Q: The target is cytidine deaminase from Physalacriaceae: MSLSSAERDNLIRAAFEAKDKAYSRYSHFPVGAALLAQDGAIVQGCSVDNVSYVDTICAERVAIVKAVSDGITNFRALAITSNLFSAISPCGLCRQVLHEFCDPHMPILLIPSDYPSSDVKETTLGGLFPS

The starting binder is a nanobody, numbered sequentially along its chain: QVQLVESGGGSVQAGGSLRLSCAASGRTSSLDAMAWFRQAPGKERENVAVIDLIFDSPYYAESVKGRFTISRDNAKNTVYLQMNSLKPEDTAVYYCAAGEQYYHYPTIPEGYDYWGQGTQVTVSS

The two are predicted to dock like this:
Amino acid sequence: MSLSSAERDNLIRAAFEAKDKAYSRYSHFPVGAALLAQDGAIVQGCSVDNVSYVDTICAERVAIVKAVSDGITNFRALAITSNLFSAISPCGLCRQVLHEFCDPHMPILLIPSDYPSSDVKETTLGGLFPS
Amino acid sequence: QVQLVESGGGSVQAGGSLRLSCAASGRTSSLDAMAWFRQAPGKERENVAVIDLIFDSPYYAESVKGRFTISRDNAKNTVYLQMNSLKPEDTAVYYCAAGEQYYHYPTIPEGYDYWGQGTQVTVSS
């Protein structure tokens, strides 16, 4: 399933905006995520560090939890960005949480920090579960 | 349970090259990332390079960018660190690390579940 150019641009922008709000005191590794809901709403999430590191909540999970808490459970796309110049995949916990609510064909945009200098890596949720 | 074994360490003159290898065994199909860290005497363990095992996407610390290359073989059970243009400041014990499912912090030690024993790299002037 593809996004319009405008939807794609808006979702990427929202992911970067979310990253700017991350609480990265301990890791210094901010991550931003943006979910596109079925009705067109965008739900942002940013990573939230914890002093224990183990209790950190990833941006993707923040976005999902926020969306579900507001009654949004159907999603068309996800965008994720960090401070890396290359795409980085969601962690296993985030993939499990995403799998609960999201279609395996849902596009996921992995956005390098220097976008648009480096290209977005596009995959699907199903593509993050190699056999 | 994953076991990691590093090899390839040694002594080299400044400007030289070394290639480190990290062989992973056990339940490796669940690994999301592998990384190299190093620890010089009196210093904290620091990230050198990371490779995302889903996309083979590398990341490098600024101090090694352009000189070091992380890669893995076609079998995807061995990760390499090619170290070129070595400097005395690169002298350290180098550790291979791997993470499964719980990979939130690819550049810090707490993000990794499994660790090798380390291999010494010494760069003389």
């Amino acid at each position: 399933m593809s996004l319009s150019s405008a939807e794609r641009d808006n979702l990427i922008r929202a992911a970067f905006e979310a990253k700017d709000k991350a609480y990265s005191r301990y890791s210094h590794f901010p991550v931003g995520a943006a979910l596109l809901a079925q009705d067109g709403a965008i739900v942002q999430g940013c990573s939230v560090d914890n002093v224990s590191y183990v209790d950190t909540i990833c941006a993707e999970r923040v976005a999902i939890v926020k969306a579900v808490s507001d009654g949004i459970t159907n999603f068309r796309a996800l965008a994720i960005t960090s401070n890396l110049f290359s795409a980085i995949s969601p962690c296993g916990l985030c993939r499990q949480v995403l799998h609960e609510f999201c279609d395996p064909h849902m596009p996921i945009l992995l956005i390098p920090s220097d976008y648009p200098s480096s290209d977005v890596k596009e995959t699907t949720l199903g593509g993050l579960f190699p056999s | 349970q994953v076991q990691l074994v590093e090899s390839g360490g040694g002594s080299v003159q400044a400007g030289g090259s070394l290639r480190l290898s990290c062989a992973a065994s056990g339940r490796t199909s669940s690994l999301d990332a592998m990384a190299w860290f190093r620890q010089a005497p009196g210093k904290e363990r620091e990230n050198v390079a990371v490779i995302d095992l889903i996309f083979d996407s590398p990341y490098y610390a600024e101090s090694v960018k352009g000189r070091f290359t992380i890669s893995r073989d076609n079998a995807k059970n061995t990760v390499y660190l090619q170290m070129n243009s070595l400097k005395p400041e690169d002298t350290a014990v180098y550790y291979c690390a791997a993470g499964e499912q719980y990979y939130h912090y690819p550049t810090i030690p707490e993000g990794y579940d499994y660790w090798g024993q380390g291999t010494q790299v010494t760069v003389s002037s």

All structures and outcomes here are computed predictions, untested by experiment.

In the first trial, p.Pro106Phe replaces a CDR3 proline resting against target Phe29 and Ile88. Would you call the result a stronger or weaker binder?

A: Stronger, by prediction, so it becomes the parent, the design that further changes build on. Phe106 touches target Phe29 and Leu84, while binder His104 gains hydrogen bonds to target Ser27 and the Phe29 backbone, and packs against Phe29. The larger ring may help seat the loop.

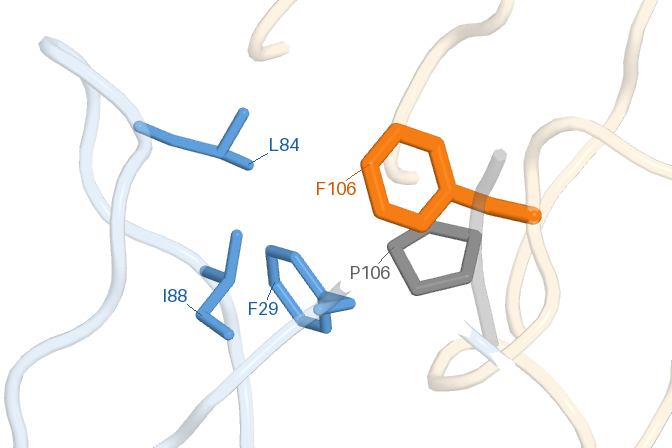
The p.Pro106Phe change, old side chain gray and new orange, with target Phe29, Leu84 and Ile88 in blue. Dashes in these pictures mark polar contacts in a single prediction; the text counts only contacts that most of the models share.

Q: Binder Asp32 forms a salt bridge with target Arg95, Tyr105 contacts target Tyr26, Ser27, Tyr53 and Thr56, and Phe106 meets target Phe29 and Leu84. Does p.Asp32Glu/p.Tyr105Asn/p.Phe106Leu affect binding?

A: It seems to: predicted binding weakens sharply, and the binder cannot be placed reliably. Losing two aromatic rings may be responsible, but the changes are not separated.

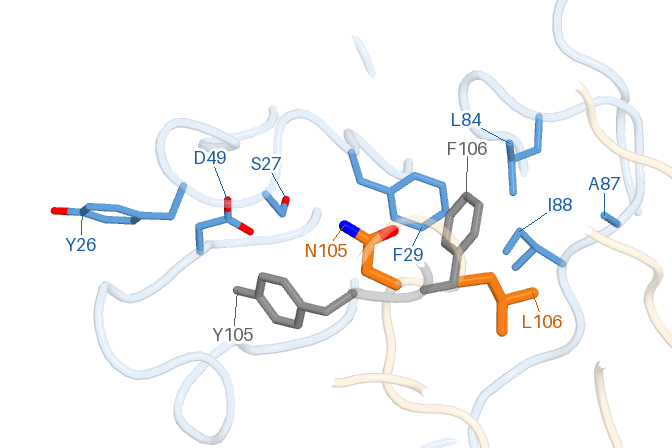
The p.Tyr105Asn/p.Phe106Leu changes with target Tyr26, Ser27, Phe29 and Leu84.

Q: Binder Gln101 grazes target Cys91 and Leu93, His104 hydrogen-bonds to target Ser27, Asp49 and the Phe29 backbone, and Phe106 touches target Phe29 and Leu84. Is p.Gln101Gly/p.His104Gly/p.Phe106Tyr tighter or looser than the parent?

A: Far looser, as modelled, with no dependable bound structure. Glycine removes the histidine's hydrogen-bonding side chain and may make CDR3 too flexible, though no single change can be blamed.

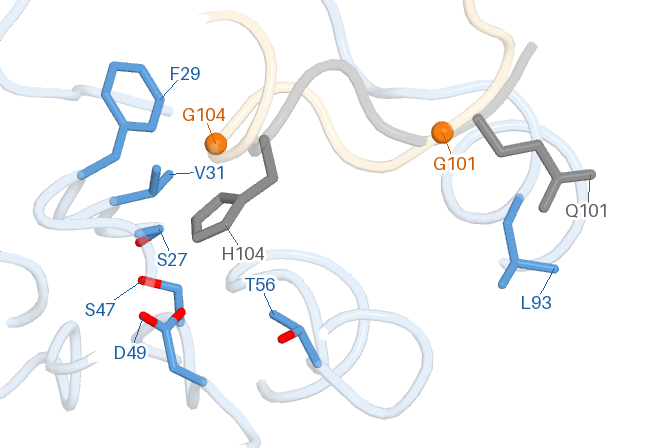
The p.Gln101Gly/p.His104Gly changes with target Ser27, Phe29, Asp49 and Leu93.

Q: Binder Tyr105 lies against target Tyr26, Ser27, Tyr53 and Thr56, hydrogen-bonding to the threonine. What's the outcome of p.Tyr105Ser alone?

A: A large predicted reduction, leaving the binder's position uncertain. Serine keeps a hydroxyl, but probably cannot reach as far or cover the surface the ring does.

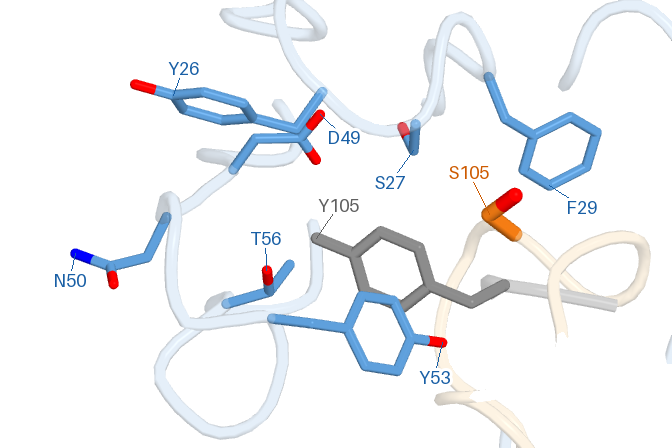
The p.Tyr105Ser change with target Tyr26, Ser27, Tyr53 and Thr56.

Q: In CDR2, Tyr59 touches target Leu84. Will the target be bound less tightly after p.Tyr59Ile?

A: No, more tightly, the prediction says, and the change is kept. Ile59 reaches target Ile88 as well as Leu84, suggesting that a branched aliphatic side chain fits this greasy patch better.

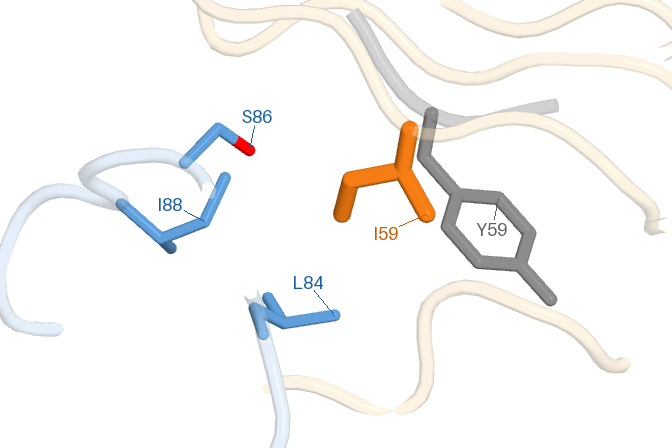
The p.Tyr59Ile change with target Leu84, Ser86 and Ile88.

Q: Glu110 in CDR3 leans on target Tyr53. Would p.Glu110Tyr make a stronger or weaker binder?

A: A much weaker one is predicted on this parent. Tyr110 still meets target Tyr53, while binder His104 trades packing against target Phe29 for Cys58. These contacts hardly explain so large a drop.

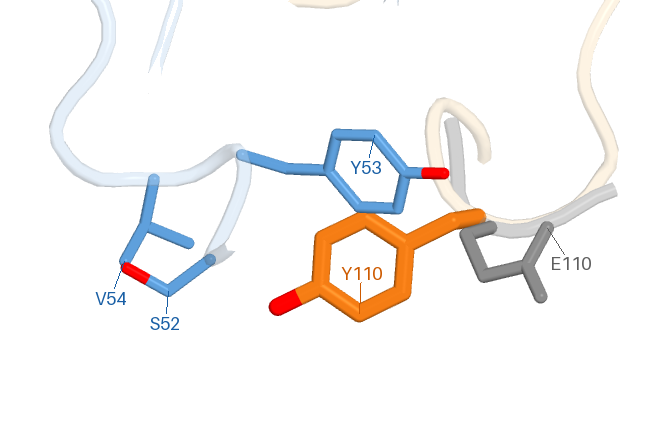
The p.Glu110Tyr change with target Ser52, Tyr53 and Val54.

Q: Asp52 in CDR2 touches target Ile88 and hydrogen-bonds to the side chain and backbone of target Ser89. Tell me whether p.Asp52Glu affects binding.

A: It seems to: computed binding weakens. Glu52 keeps the other contacts but loses the backbone bond, perhaps because its extra length fits poorly in these surroundings.

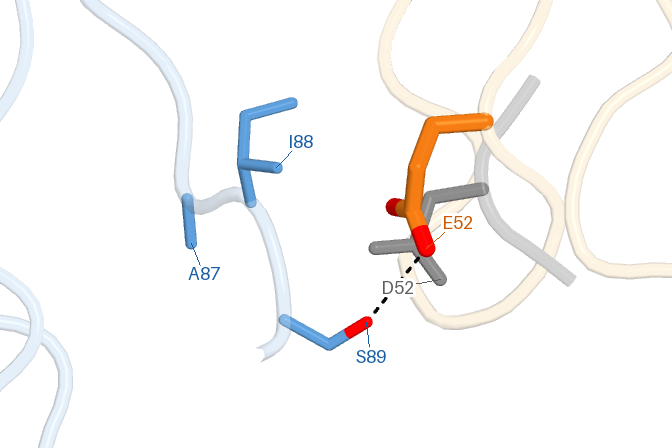
The p.Asp52Glu change with target Ala87, Ile88 and Ser89.

Q: Phe55 in CDR2 nestles among target Ala87, Ile88, Ser89, Leu110, Lys121 and Leu128. Relative to the parent, is p.Phe55Glu tighter or looser?

A: Much looser in the prediction, and no trustworthy complex emerges. Burying a charge in this largely nonpolar patch is probably costly, even with a lysine nearby.

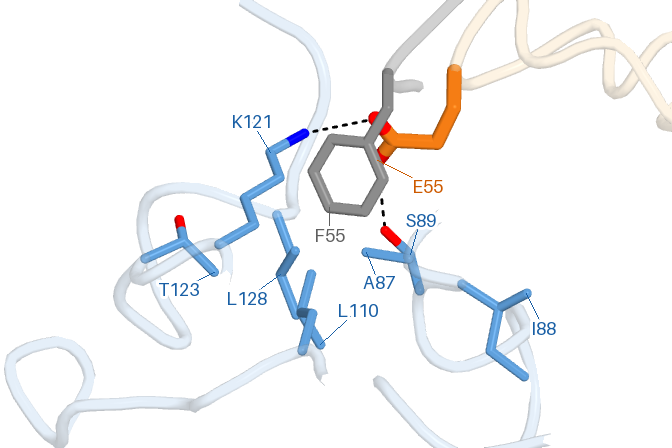
The p.Phe55Glu change with target Ile88, Leu110, Lys121 and Leu128.

Q: The parent still has Asp52 at target Ser89, Phe55 in that patch and Glu110 on target Tyr53. What's the outcome of p.Asp52Glu/p.Phe55Ile/p.Glu110Tyr?

A: A predicted improvement, and all three carry forward. Glu52 bonds to both side chain and backbone of target Ser89, Ile55 keeps the patch except target Leu128, and Tyr110 meets target Tyr53. Two of these changes hurt alone, so context matters. The smaller isoleucine may make room for the glutamate, but it is not tried by itself.

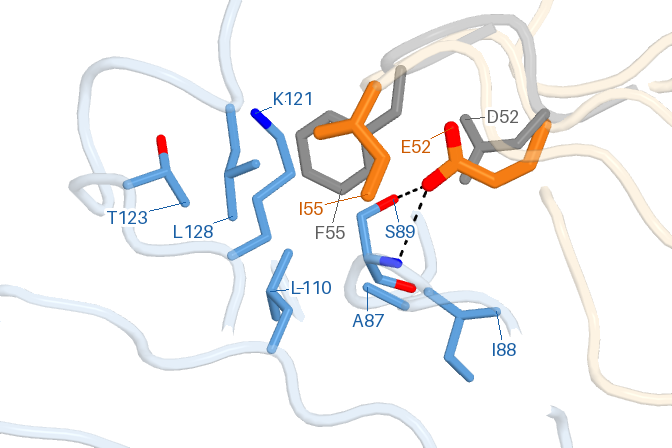
The p.Asp52Glu/p.Phe55Ile changes with target Ile88, Ser89, Leu110 and Lys121.

Q: Binder Ser57 hydrogen-bonds to the backbone of target Ala87, Gln101 touches target Leu93, and Tyr105 holds its site around target Thr56. Will binding be less tight after p.Ser57Leu/p.Gln101Val/p.Tyr105Leu?

A: Yes, far less, as modelled, and the binder shifts. Leu57 meets target Ile88, Ser89 and Lys121, Val101 has no lasting partner, and Leu105 keeps only target Ser27 and Tyr53. Binder Glu52 leaves target Ser89 and replaces binder Asp32 at target Arg95. The new packing apparently cannot repay the lost hydrogen bonds.

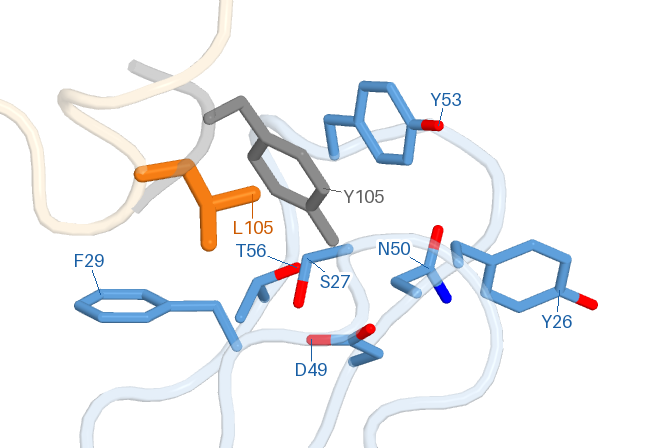
The p.Tyr105Leu change with target Tyr26, Ser27, Tyr53 and Thr56.

Q: Ile108 in CDR3 rests on target Tyr53. Would you call p.Ile108Leu stronger or weaker?

A: Weaker, by prediction. Leu108 keeps that contact, but binder Ile55 loses target Ser89 and Leu110. The different branching may nudge the whole binder.

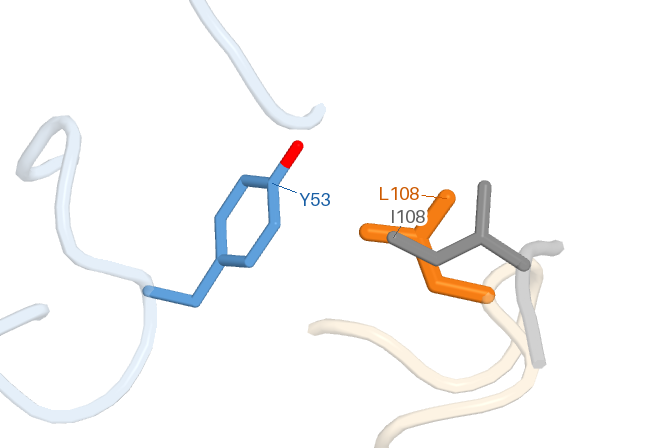
The p.Ile108Leu change with target Tyr53.

Q: Tyr103 in CDR3 has no consistent partner on the target. Does p.Tyr103Met affect binding?

A: It seems to: predicted binding falls steeply. Met103 reaches target Thr56 and Leu93, while binder His104 abandons target Ser27 and Asp49 for the Ser89 to Cys91 stretch. Binder Glu52 also loses its bond to the target backbone. In this setting, methionine may rearrange the loop unfavorably.

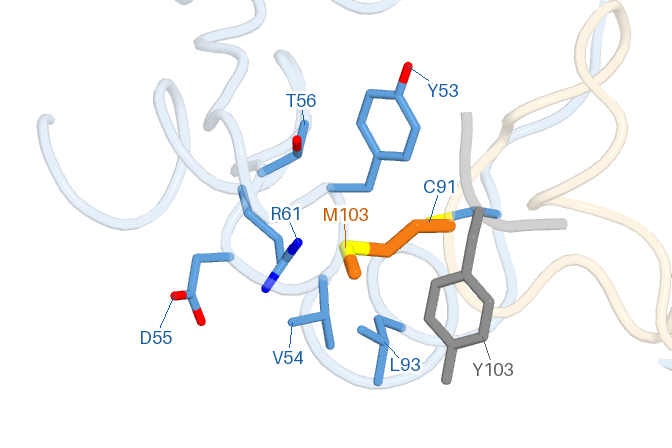
The p.Tyr103Met change with target Thr56, Cys91 and Leu93.

Q: Asp32 in CDR1 pairs with target Arg95. Is p.Asp32Tyr tighter or looser than the parent?

A: Looser, as computed. Tyr32 hydrogen-bonds to the backbone of target Ser89 and touches Cys91, but the salt bridge is gone. Binder Glu52 loses that backbone, possibly displaced by the tyrosine, and His104 loses its bonds to target Ser27 and Asp49.

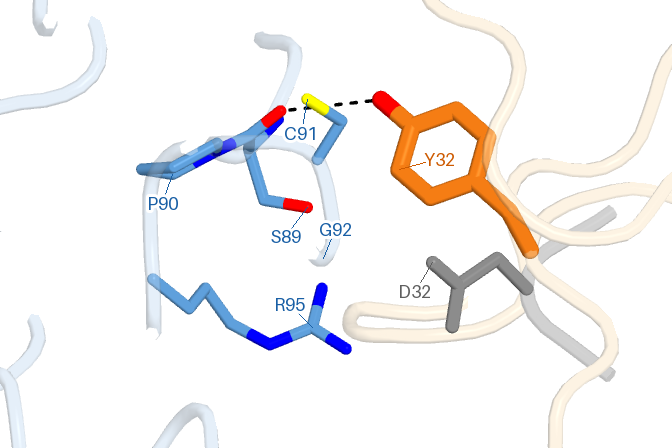
The p.Asp32Tyr change with target Ser89, Cys91 and Arg95.

Q: Pro58 in CDR2 hydrogen-bonds through its backbone to target Ser86. What's the outcome of p.Pro58Leu?

A: A large reduction in predicted binding. That bond survives, but binder Glu52 loses the target Ser89 backbone, and His104 loses target Ser27 and Asp49. Proline's rigidity may hold CDR2 in a shape the wider interface depends on.

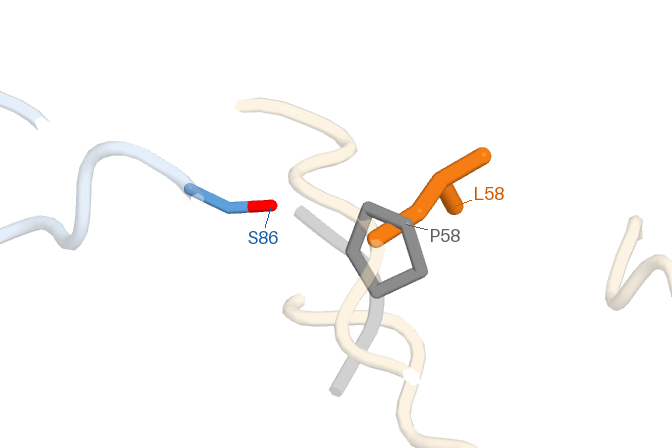
The p.Pro58Leu change with target Ser86.

Q: Binder Ile55 sits in the patch around target Ile88, Tyr102 touches target Cys91, and Phe106 meets target Phe29. Will the target be bound less tightly after p.Ile55Val/p.Tyr102His/p.Phe106Tyr?

A: Yes, much less tightly, by prediction. Val55 loses target Ala87 and Ile88, His102 meets target Leu93, and Tyr106 stays on target Phe29. Binder His104 swaps its usual hydrogen bonds for the backbone of target Ser89 and Cys91, and binder Glu52 loses its backbone partner. This rearrangement may explain the loss, though which change drives it is unclear.

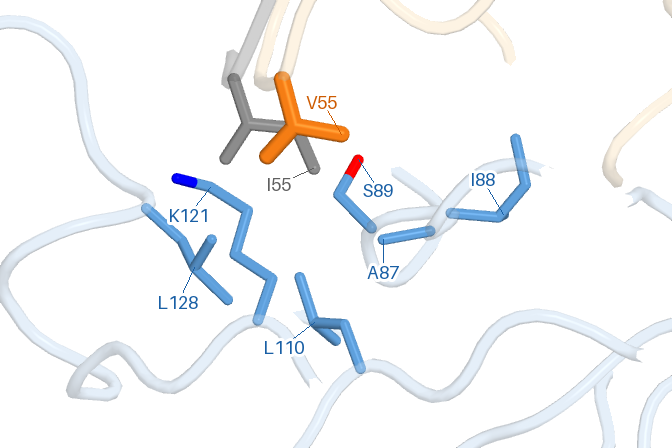
The p.Ile55Val change with target Ala87, Ile88, Ser89 and Leu110.

Q: Binder Glu52 bonds to target Ser89, Tyr105 to target Thr56, and Phe106 lies against target Phe29. Would p.Glu52Tyr/p.Tyr105His/p.Phe106Leu be stronger or weaker?

A: Far weaker, as modelled, with no convincing placement. Disturbing CDR2 and CDR3 together probably removes too much support.

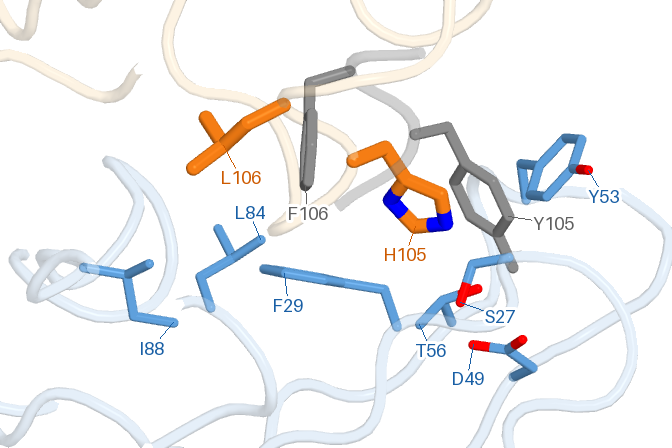
The p.Tyr105His/p.Phe106Leu changes with target Ser27, Phe29, Tyr53 and Thr56.

Q: Binder Gln101 touches target Leu93, Tyr102 touches target Cys91, and Tyr103 has no regular contact. Tell me whether p.Gln101Asp/p.Tyr102Phe/p.Tyr103Met affects binding.

A: It doesn't appear to in the prediction, so the parent stays. Asp101 brushes target Gly92, Phe102 finds no stable partner, Met103 meets target Cys91, and Ile55 loses target Leu110. Binder His104 keeps its hydrogen bonds, which may be why methionine is tolerated here but not alone.

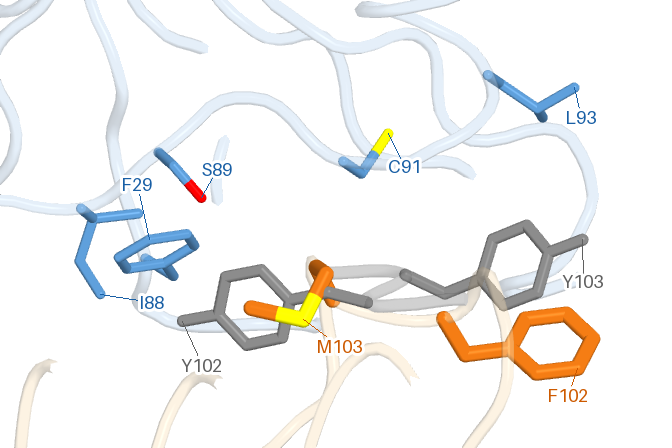
The p.Tyr102Phe/p.Tyr103Met changes with target Ile88, Cys91 and Leu93.

Q: Which design comes out best overall?

A: The one carrying p.Asp52Glu/p.Phe55Ile/p.Tyr59Ile/p.Pro106Phe/p.Glu110Tyr. It is predicted to bind far better than the start, with moderate confidence in its interface: QVQLVESGGGSVQAGGSLRLSCAASGRTSSLDAMAWFRQAPGKERENVAVIELIIDSPIYAESVKGRFTISRDNAKNTVYLQMNSLKPEDTAVYYCAAGEQYYHYFTIPYGYDYWGQGTQVTVSS

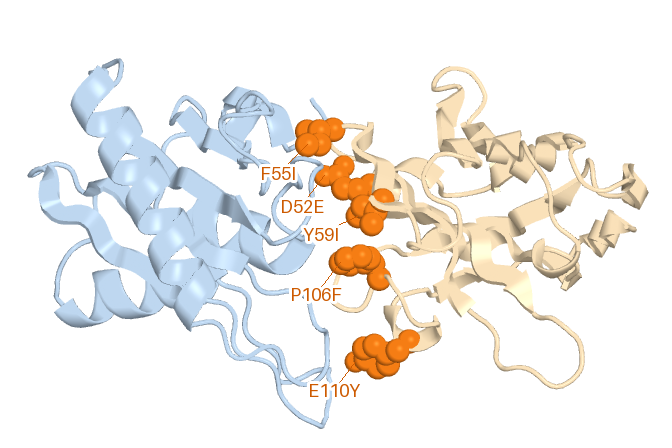
The whole final complex, target pale blue and binder pale orange, with side chains that differ from the start as orange spheres.

Q: What does this target want from a binder?

A: In CDR3, the predictions favor His104 hydrogen-bonded to target Ser27 and Asp49, a tyrosine at 105 reaching target Thr56, phenylalanine at 106 against target Phe29, and isoleucine at 108 on target Tyr53. In CDR2, they favor hydrophobic side chains at 55 and 59 for the surface around target Ile88 and Leu84, an acid at 52 bonded to target Ser89, and proline at 58. In CDR1, they favor Asp32 paired with target Arg95. Binder Glu52 and Tyr110 are favored only in the combination with Ile55.

The predictions argue against a negative charge at binder position 55, a small residue at 105, and changes that pull His104 from its partners, even when those changes add contacts elsewhere.